# Editing a minibinder against the biofilm growth-associated repressor

The target, biofilm growth-associated repressor: MPAELPHPDTADLELAAVMHALSDPIRLQLVACLACDEGENCGDLSQNIELHKSTLSHHYRVLREAGITRTTVVGRTRLIRLRYQDLQARFPGLLSVVFRALVDMIEDDEQWDGSAADRAKLLSALKRPVDSRS

The starting minibinder: SDEDEERAKRFLKLLEALEEIEDEEDDEDEEFDGFDKKEFKSFLKFARMLLKSFIRLYRTGKISEEEFKYYVEFMFDLFKEFLKKKR

Structure prediction before any mutation:
Amino acid sequence: MPAELPHPDTADLELAAVMHALSDPIRLQLVACLACDEGENCGDLSQNIELHKSTLSHHYRVLREAGITRTTVVGRTRLIRLRYQDLQARFPGLLSVVFRALVDMIEDDEQWDGSAADRAKLLSALKRPVDSRS
Amino acid sequence: SDEDEERAKRFLKLLEALEEIEDEEDDEDEEFDGFDKKEFKSFLKFARMLLKSFIRLYRTGKISEEEFKYYVEFMFDLFKEFLKKKR
Repeated sequence: MPAELPHPDTADLELAAVMHALSDPIRLQLVACLACDEGENCGDLSQNIELHKSTLSHHYRVLREAGITRTTVVGRTRLIRLRYQDLQARFPGLLSVVFRALVDMIEDDEQWDGSAADRAKLLSALKRPVDSRS
Repeated sequence: SDEDEERAKRFLKLLEALEEIEDEEDDEDEEFDGFDKKEFKSFLKFARMLLKSFIRLYRTGKISEEEFKYYVEFMFDLFKEFLKKKR
């Protein structure tokens, strides 16, 4: 039986909480990975020292409690997804602006230190229009 | 245009100055529980990061003048919206 972890209703989203959640480089990397969607781990932006299970769980909780993600537990699987429609309804344009900046950062050869395959996967996902997502 | 780019650079400099002042002038006791100061500092980091990206995109021709104006105005409106919480 699927269970949904608690997250704020769309009407209760607060700009300050969203901005705080997005102000951390690790959480921005997680957002980029989630844009590839369907719960897949993307290893290219996770080249960090502290992205093990305990640290990762904290960052996902911050994203969920800010209302950026939702988490559904299906059996032994946790599906974490970006709340595209809710964020677009509450903060029109915000996620598109964030995605555009992420594309720039990932396309910057001086900043990118992951694999070429991971880079291409992230760029392909981030370049899809936010409004085309559910 | 040069005017839009200069506006964006001035905005970036303002955000940098605010971050420095926030670090130095917090002896004024507006950090009751401290949460608002942490949120403001987080916002400044986020805003500077995005604005730097948009200036770079414009300078390298990867976005049009219209797109650049949109992003800069978006960041300014976001800043104003954030400050409303402080009233």

The site spans two mostly helical stretches of the target, Glu14 to Leu28 and Arg90 to Asp108. It combines hydrophobic residues, including Met19, Leu28 and Val97, with polar ones such as His20, Arg100 and Asp104. The binder meets it with helices 2 and 3.

All structures and binding effects here are predicted by computer, not measured. Each candidate makes one edit to the working design, the best version so far.

## 1. Phe74Thr

Binder Phe74, in helix 3, rests against target Gly93, Leu94 and Val97. Would the binder bind better or worse after Phe74Thr?

Neither: predicted binding is similar, and the working design stays. Threonine keeps Gly93 and Val97, while binder Leu78 takes over Leu94, which may compensate for the missing ring.

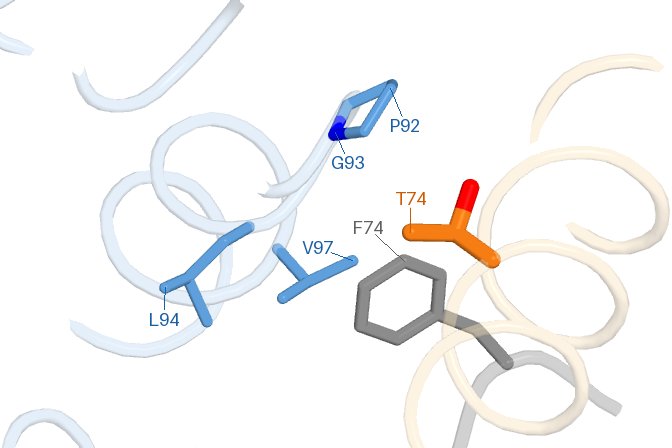
Phe74Thr beside target Gly93, Leu94 and Val97, with the old side chain gray, the new one orange and target residues blue. Throughout, dashed lines are the polar contacts of just the one model drawn; the description keeps to bonds found in a majority of the models.

## 2. Phe82Leu

Binder Phe82, in helix 3, contacts target Ala16. Is Phe82Leu an upgrade for binding?

No, it is predicted to be a sideways move and is not kept. Leucine also reaches Ala16, suggesting that this contact needs no aromatic ring.

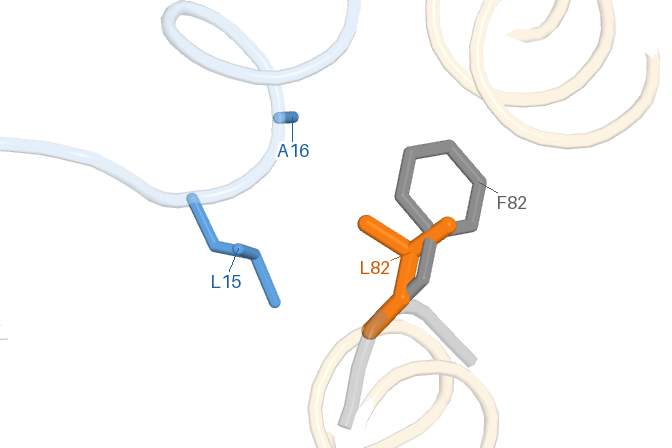
Phe82Leu with target Leu15 and Ala16.

## 3. Tyr70Leu

Binder Tyr70, in helix 3, grazes target Gly93 and Val97. How would you characterise the effect of Tyr70Leu?

Unfavourable: predicted binding suffers greatly. Leucine makes no lasting target contact, and binder Phe54 loses target Arg100. Tyrosine may help position its neighbours.

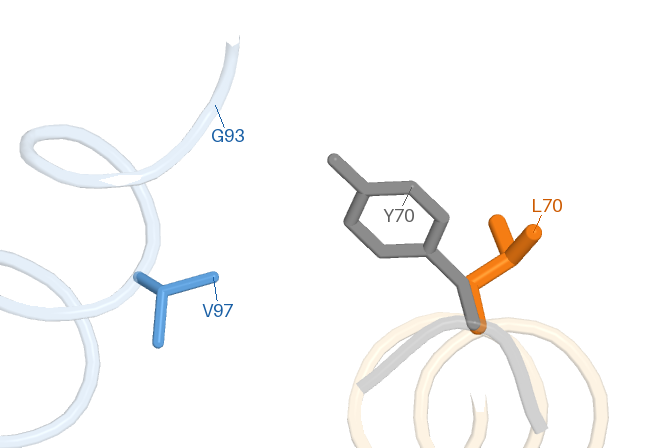
Tyr70Leu with target Gly93 and Val97.

## 4. Lys62Phe

Binder Lys62, in the loop between helices 2 and 3, brushes target Arg100 and Glu107. Which way does affinity move with Lys62Phe?

Sharply downward, in the prediction. The candidate cannot be placed reliably on the target, so its contacts are unknown. Losing a positive charge near Glu107 may contribute.

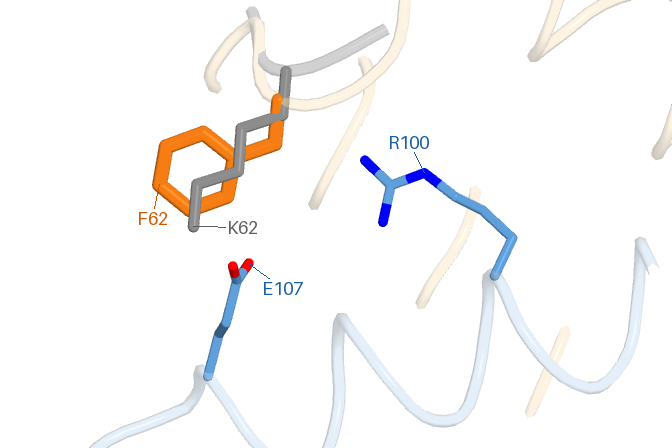
Lys62Phe laid onto the earlier design's pose, with target Arg100 and Glu107.

## 5. Ile63Lys

In the same loop, binder Ile63 lightly contacts target Arg100. True or false: would Ile63Lys boost affinity?

False; predicted affinity falls steeply, and no trustworthy arrangement of the complex emerges. Lysine might be repelled by Arg100, or the loop might need a hydrophobic anchor.

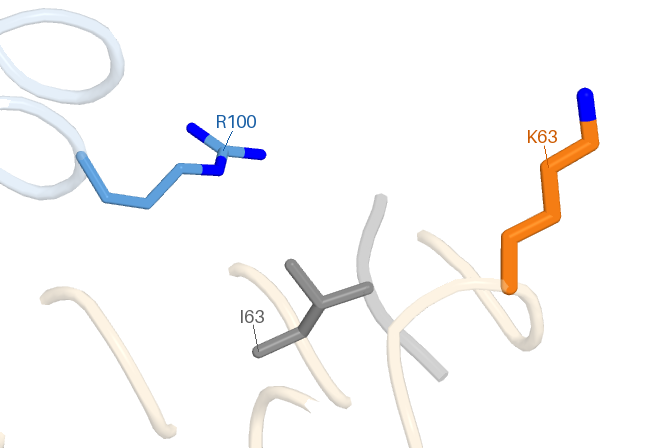
Ile63Lys laid onto the earlier design's pose, with target Arg100.

## 6. Phe74Leu

Binder Phe74 still covers target Gly93, Leu94 and Val97. Does the Phe74Leu candidate bind less well than the working design?

Yes, it is predicted to bind far less well, and its placement is uncertain. Since threonine is tolerated, ring loss alone cannot be the cause, and the contacts leave the difference unexplained.

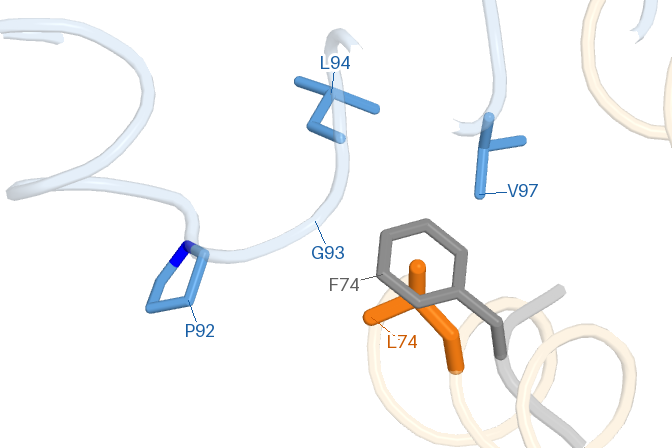
Phe74Leu with target Pro92, Gly93, Leu94 and Val97.

## 7. Phe82His

Binder Phe82 lies against target Ala16. Would binding be better or worse after Phe82His?

Worse, according to the prediction. Histidine contacts target Met19 instead, while binder Leu78 loses Met19. Given that leucine is tolerated at position 82, histidine is probably too polar for this hydrophobic patch.

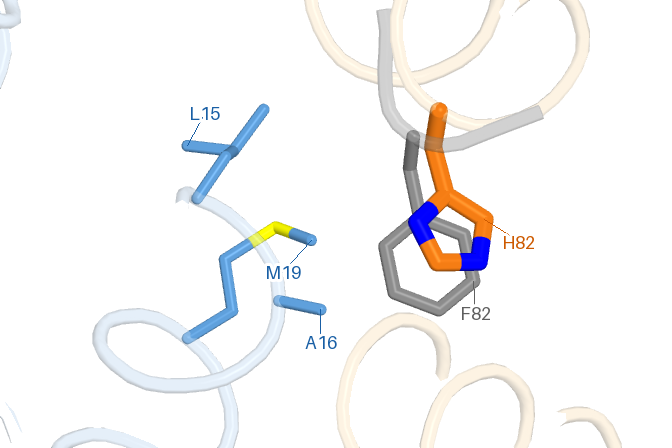
Phe82His with target Leu15, Ala16 and Met19.

## 8. Tyr70Met

Binder Tyr70 only just reaches target Gly93 and Val97. Is Tyr70Met an upgrade?

No, it is a large predicted downgrade. Methionine finds no consistent target contact, and binder Phe54 again loses target Arg100. A flexible hydrophobic chain apparently cannot stand in for tyrosine.

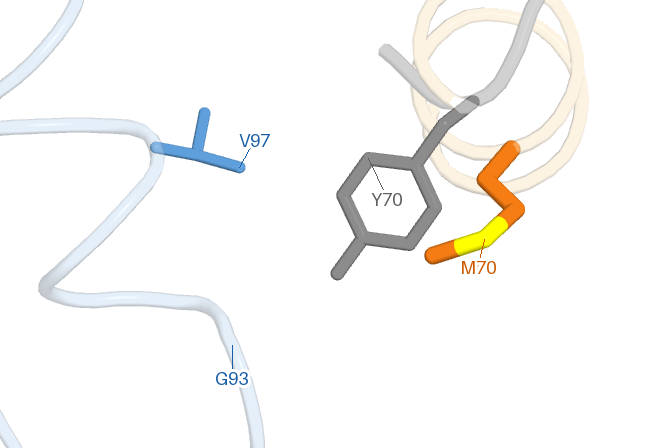
Tyr70Met with target Gly93 and Val97.

## 9. Leu57Ile

Binder Leu57, in helix 2, leans on target Arg100 and Asp104. What is the effect of Leu57Ile?

Neutral: predicted binding is essentially unaltered, and leucine stays. Isoleucine keeps both contacts, so this position seems to accept different branching at the same size.

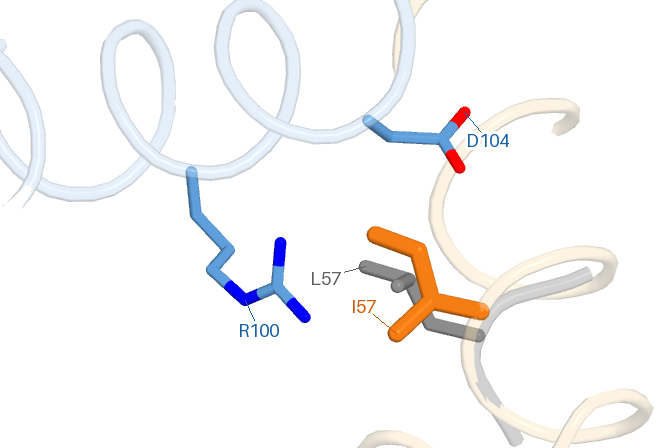
Leu57Ile with target Arg100 and Asp104.

## 10. Tyr70Ser

Binder Tyr70 skims target Gly93 and Val97. Which way does affinity move with Tyr70Ser?

Predicted affinity moves far downward. Serine has no stable hold on the target, and binder Phe54 parts from target Arg100. Three different replacements share this result, suggesting that tyrosine's ring braces the binding face.

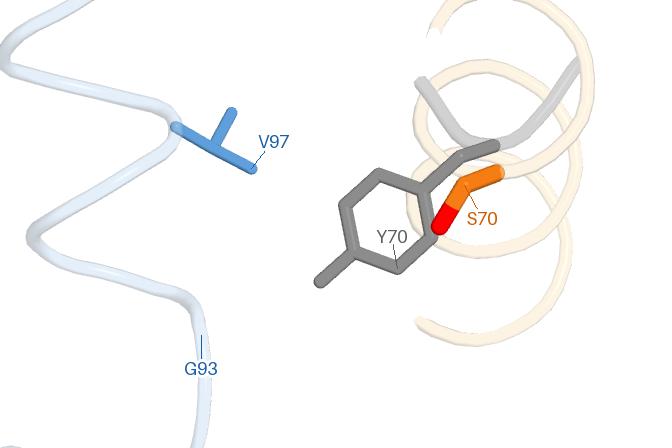
Tyr70Ser with target Gly93 and Val97.

## 11. Met49Phe

Binder Met49, in helix 2, contacts target Leu28 and Met105. True or false: would Met49Phe boost affinity?

True, predicted affinity goes up, and this becomes the working design. Phenylalanine keeps Leu28 and trades Met105 for target Ala101, while binder Leu50 gains target Val97. A rigid ring may fill this hydrophobic area better. Binder Phe54 loses target Arg100 here too, so that loss alone is unlikely to explain the Tyr70 results.

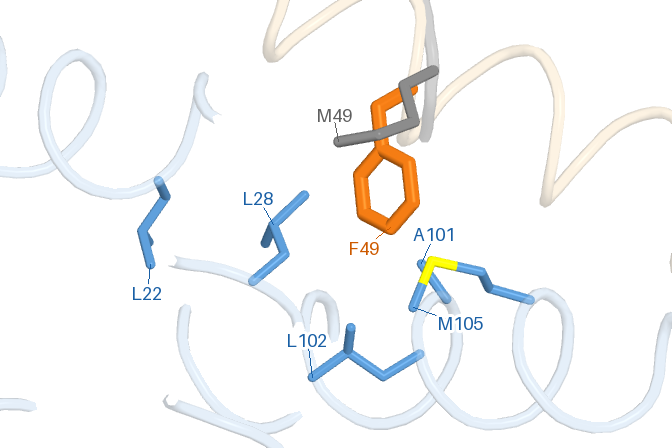
Met49Phe with target Leu22, Leu28, Ala101, Leu102 and Met105.

## 12. Arg56Val

Binder Arg56, in helix 2, forms salt bridges with target Asp104 and Asp108. Does the Arg56Val candidate bind less well than the new working design?

Yes, modelled binding is far weaker. Valine makes no persistent target contact, and binder Ser53 loses its hydrogen bond to Asp104. The likely cause is that a short, uncharged side chain cannot pair with these acids.

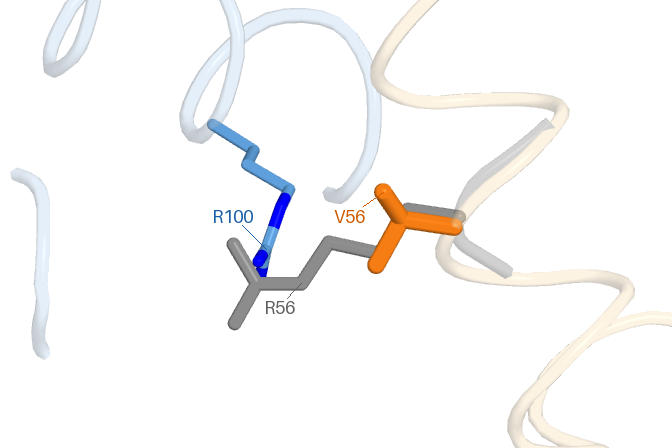
Arg56Val with target Arg100, the old binder laid onto the new pose.

## 13. Ser42Leu

Binder Ser42, in helix 2, sits against target His20 and hydrogen-bonds to it. Would binding be better or worse after Ser42Leu?

It is predicted to be much worse. Leucine still touches His20 but its side chain cannot hydrogen-bond, and binder Phe46 loses target Leu94 and Val98. Both the missing hydroxyl and the added bulk may matter.

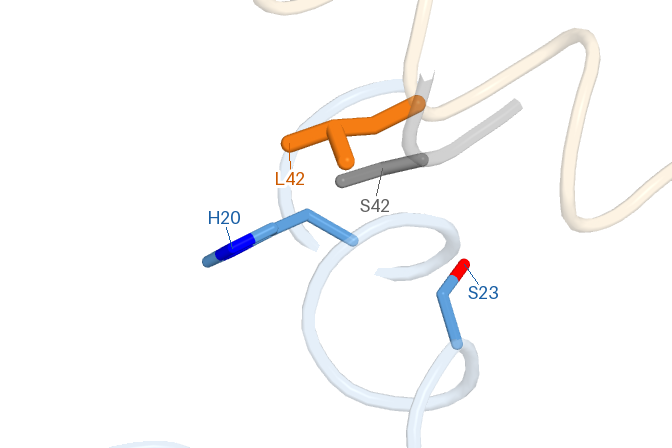
Ser42Leu with target His20 and Ser23.

## 14. Glu81Met

Binder Glu81, in helix 3, contacts target Leu15. Is Glu81Met an upgrade?

No, computed binding is about level, so glutamate stays. Methionine keeps Leu15 and adds target Phe91, but the extra hydrophobic contact appears to bring no net benefit.

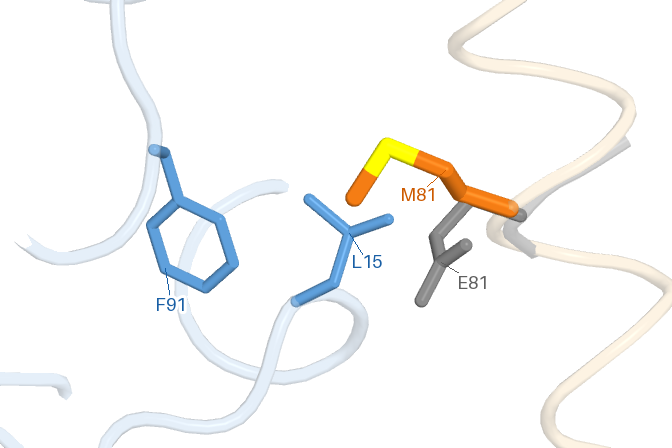
Glu81Met with target Leu15 and Phe91.

## 15. Arg56Tyr

Binder Arg56 pairs with target Asp104 and Asp108. How would you characterise the effect of Arg56Tyr?

Strongly unfavourable for predicted binding. Tyrosine does not settle against the target. Binder Ser53 loses its hydrogen bond to Asp104, and binder Lys62 its salt bridge to target Glu107. With small and large neutral replacements both faring badly, charge is probably what counts.

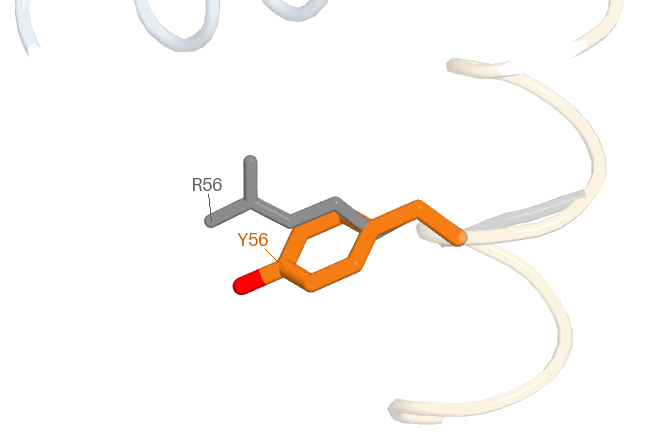
Arg56Tyr, the old binder laid onto the new pose, with no target residue near enough to draw.

## 16. Ser53Thr

Binder Ser53, in helix 2, contacts target Ala101 and Asp104, hydrogen-bonding to the latter. Which way does affinity move with Ser53Thr?

Upward, as computed, and the edit is kept. Threonine touches both residues without the hydrogen bond. Among other shifts, binder Phe46 gains target Leu28, and binder Glu81 forms a salt bridge with target Arg90, though binder Lys62 loses its bridge. The added methyl group may improve the fit enough to outweigh the losses.

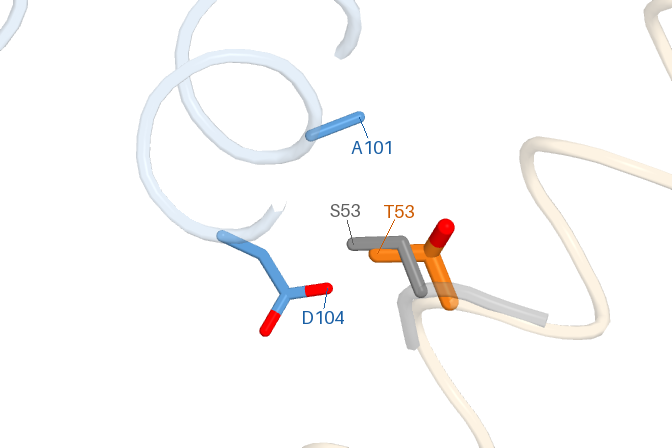
Ser53Thr with target Ala101 and Asp104.

## What this target wants from a binder

The best design carries Met49Phe and Ser53Thr and is predicted to bind better than the start, with a confidently modelled interface.

Its sequence: SDEDEERAKRFLKLLEALEEIEDEEDDEDEEFDGFDKKEFKSFLKFARFLLKTFIRLYRTGKISEEEFKYYVEFMFDLFKEFLKKKR

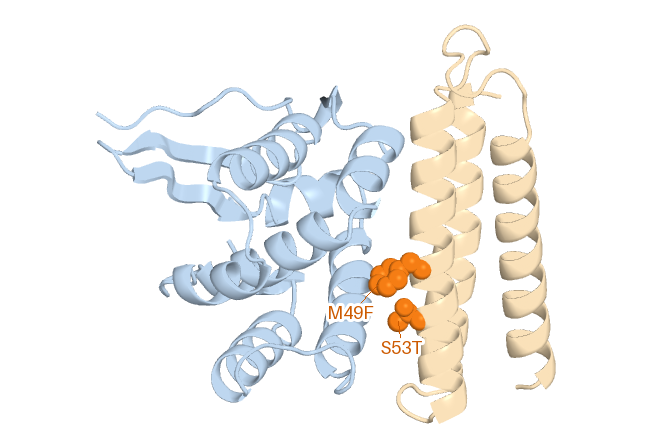
The final complex, target pale blue and binder pale orange, with the Met49Phe and Ser53Thr side chains as orange spheres.

Along binder helix 2, the predictions favour a small hydrogen-bonding residue at 42 for target His20, phenylalanine at 49 for target Leu28, threonine at 53 for target Ala101 and Asp104, and arginine at 56 for the acidic patch around Asp104. Binder Phe43, Phe46, Phe54, Tyr71 and Leu78 cover much of the hydrophobic surface, though no edit tests them.

The binder tolerates isoleucine at 57, methionine at 81 and leucine at 82. Position 74 accepts phenylalanine or threonine, but not leucine. The predictions argue against removing the charge at 56, putting leucine at 42 or putting histidine at 82. They also favour keeping binder Lys62, Ile63 and Tyr70, where every replacement tried is costly despite their light initial contact with the target.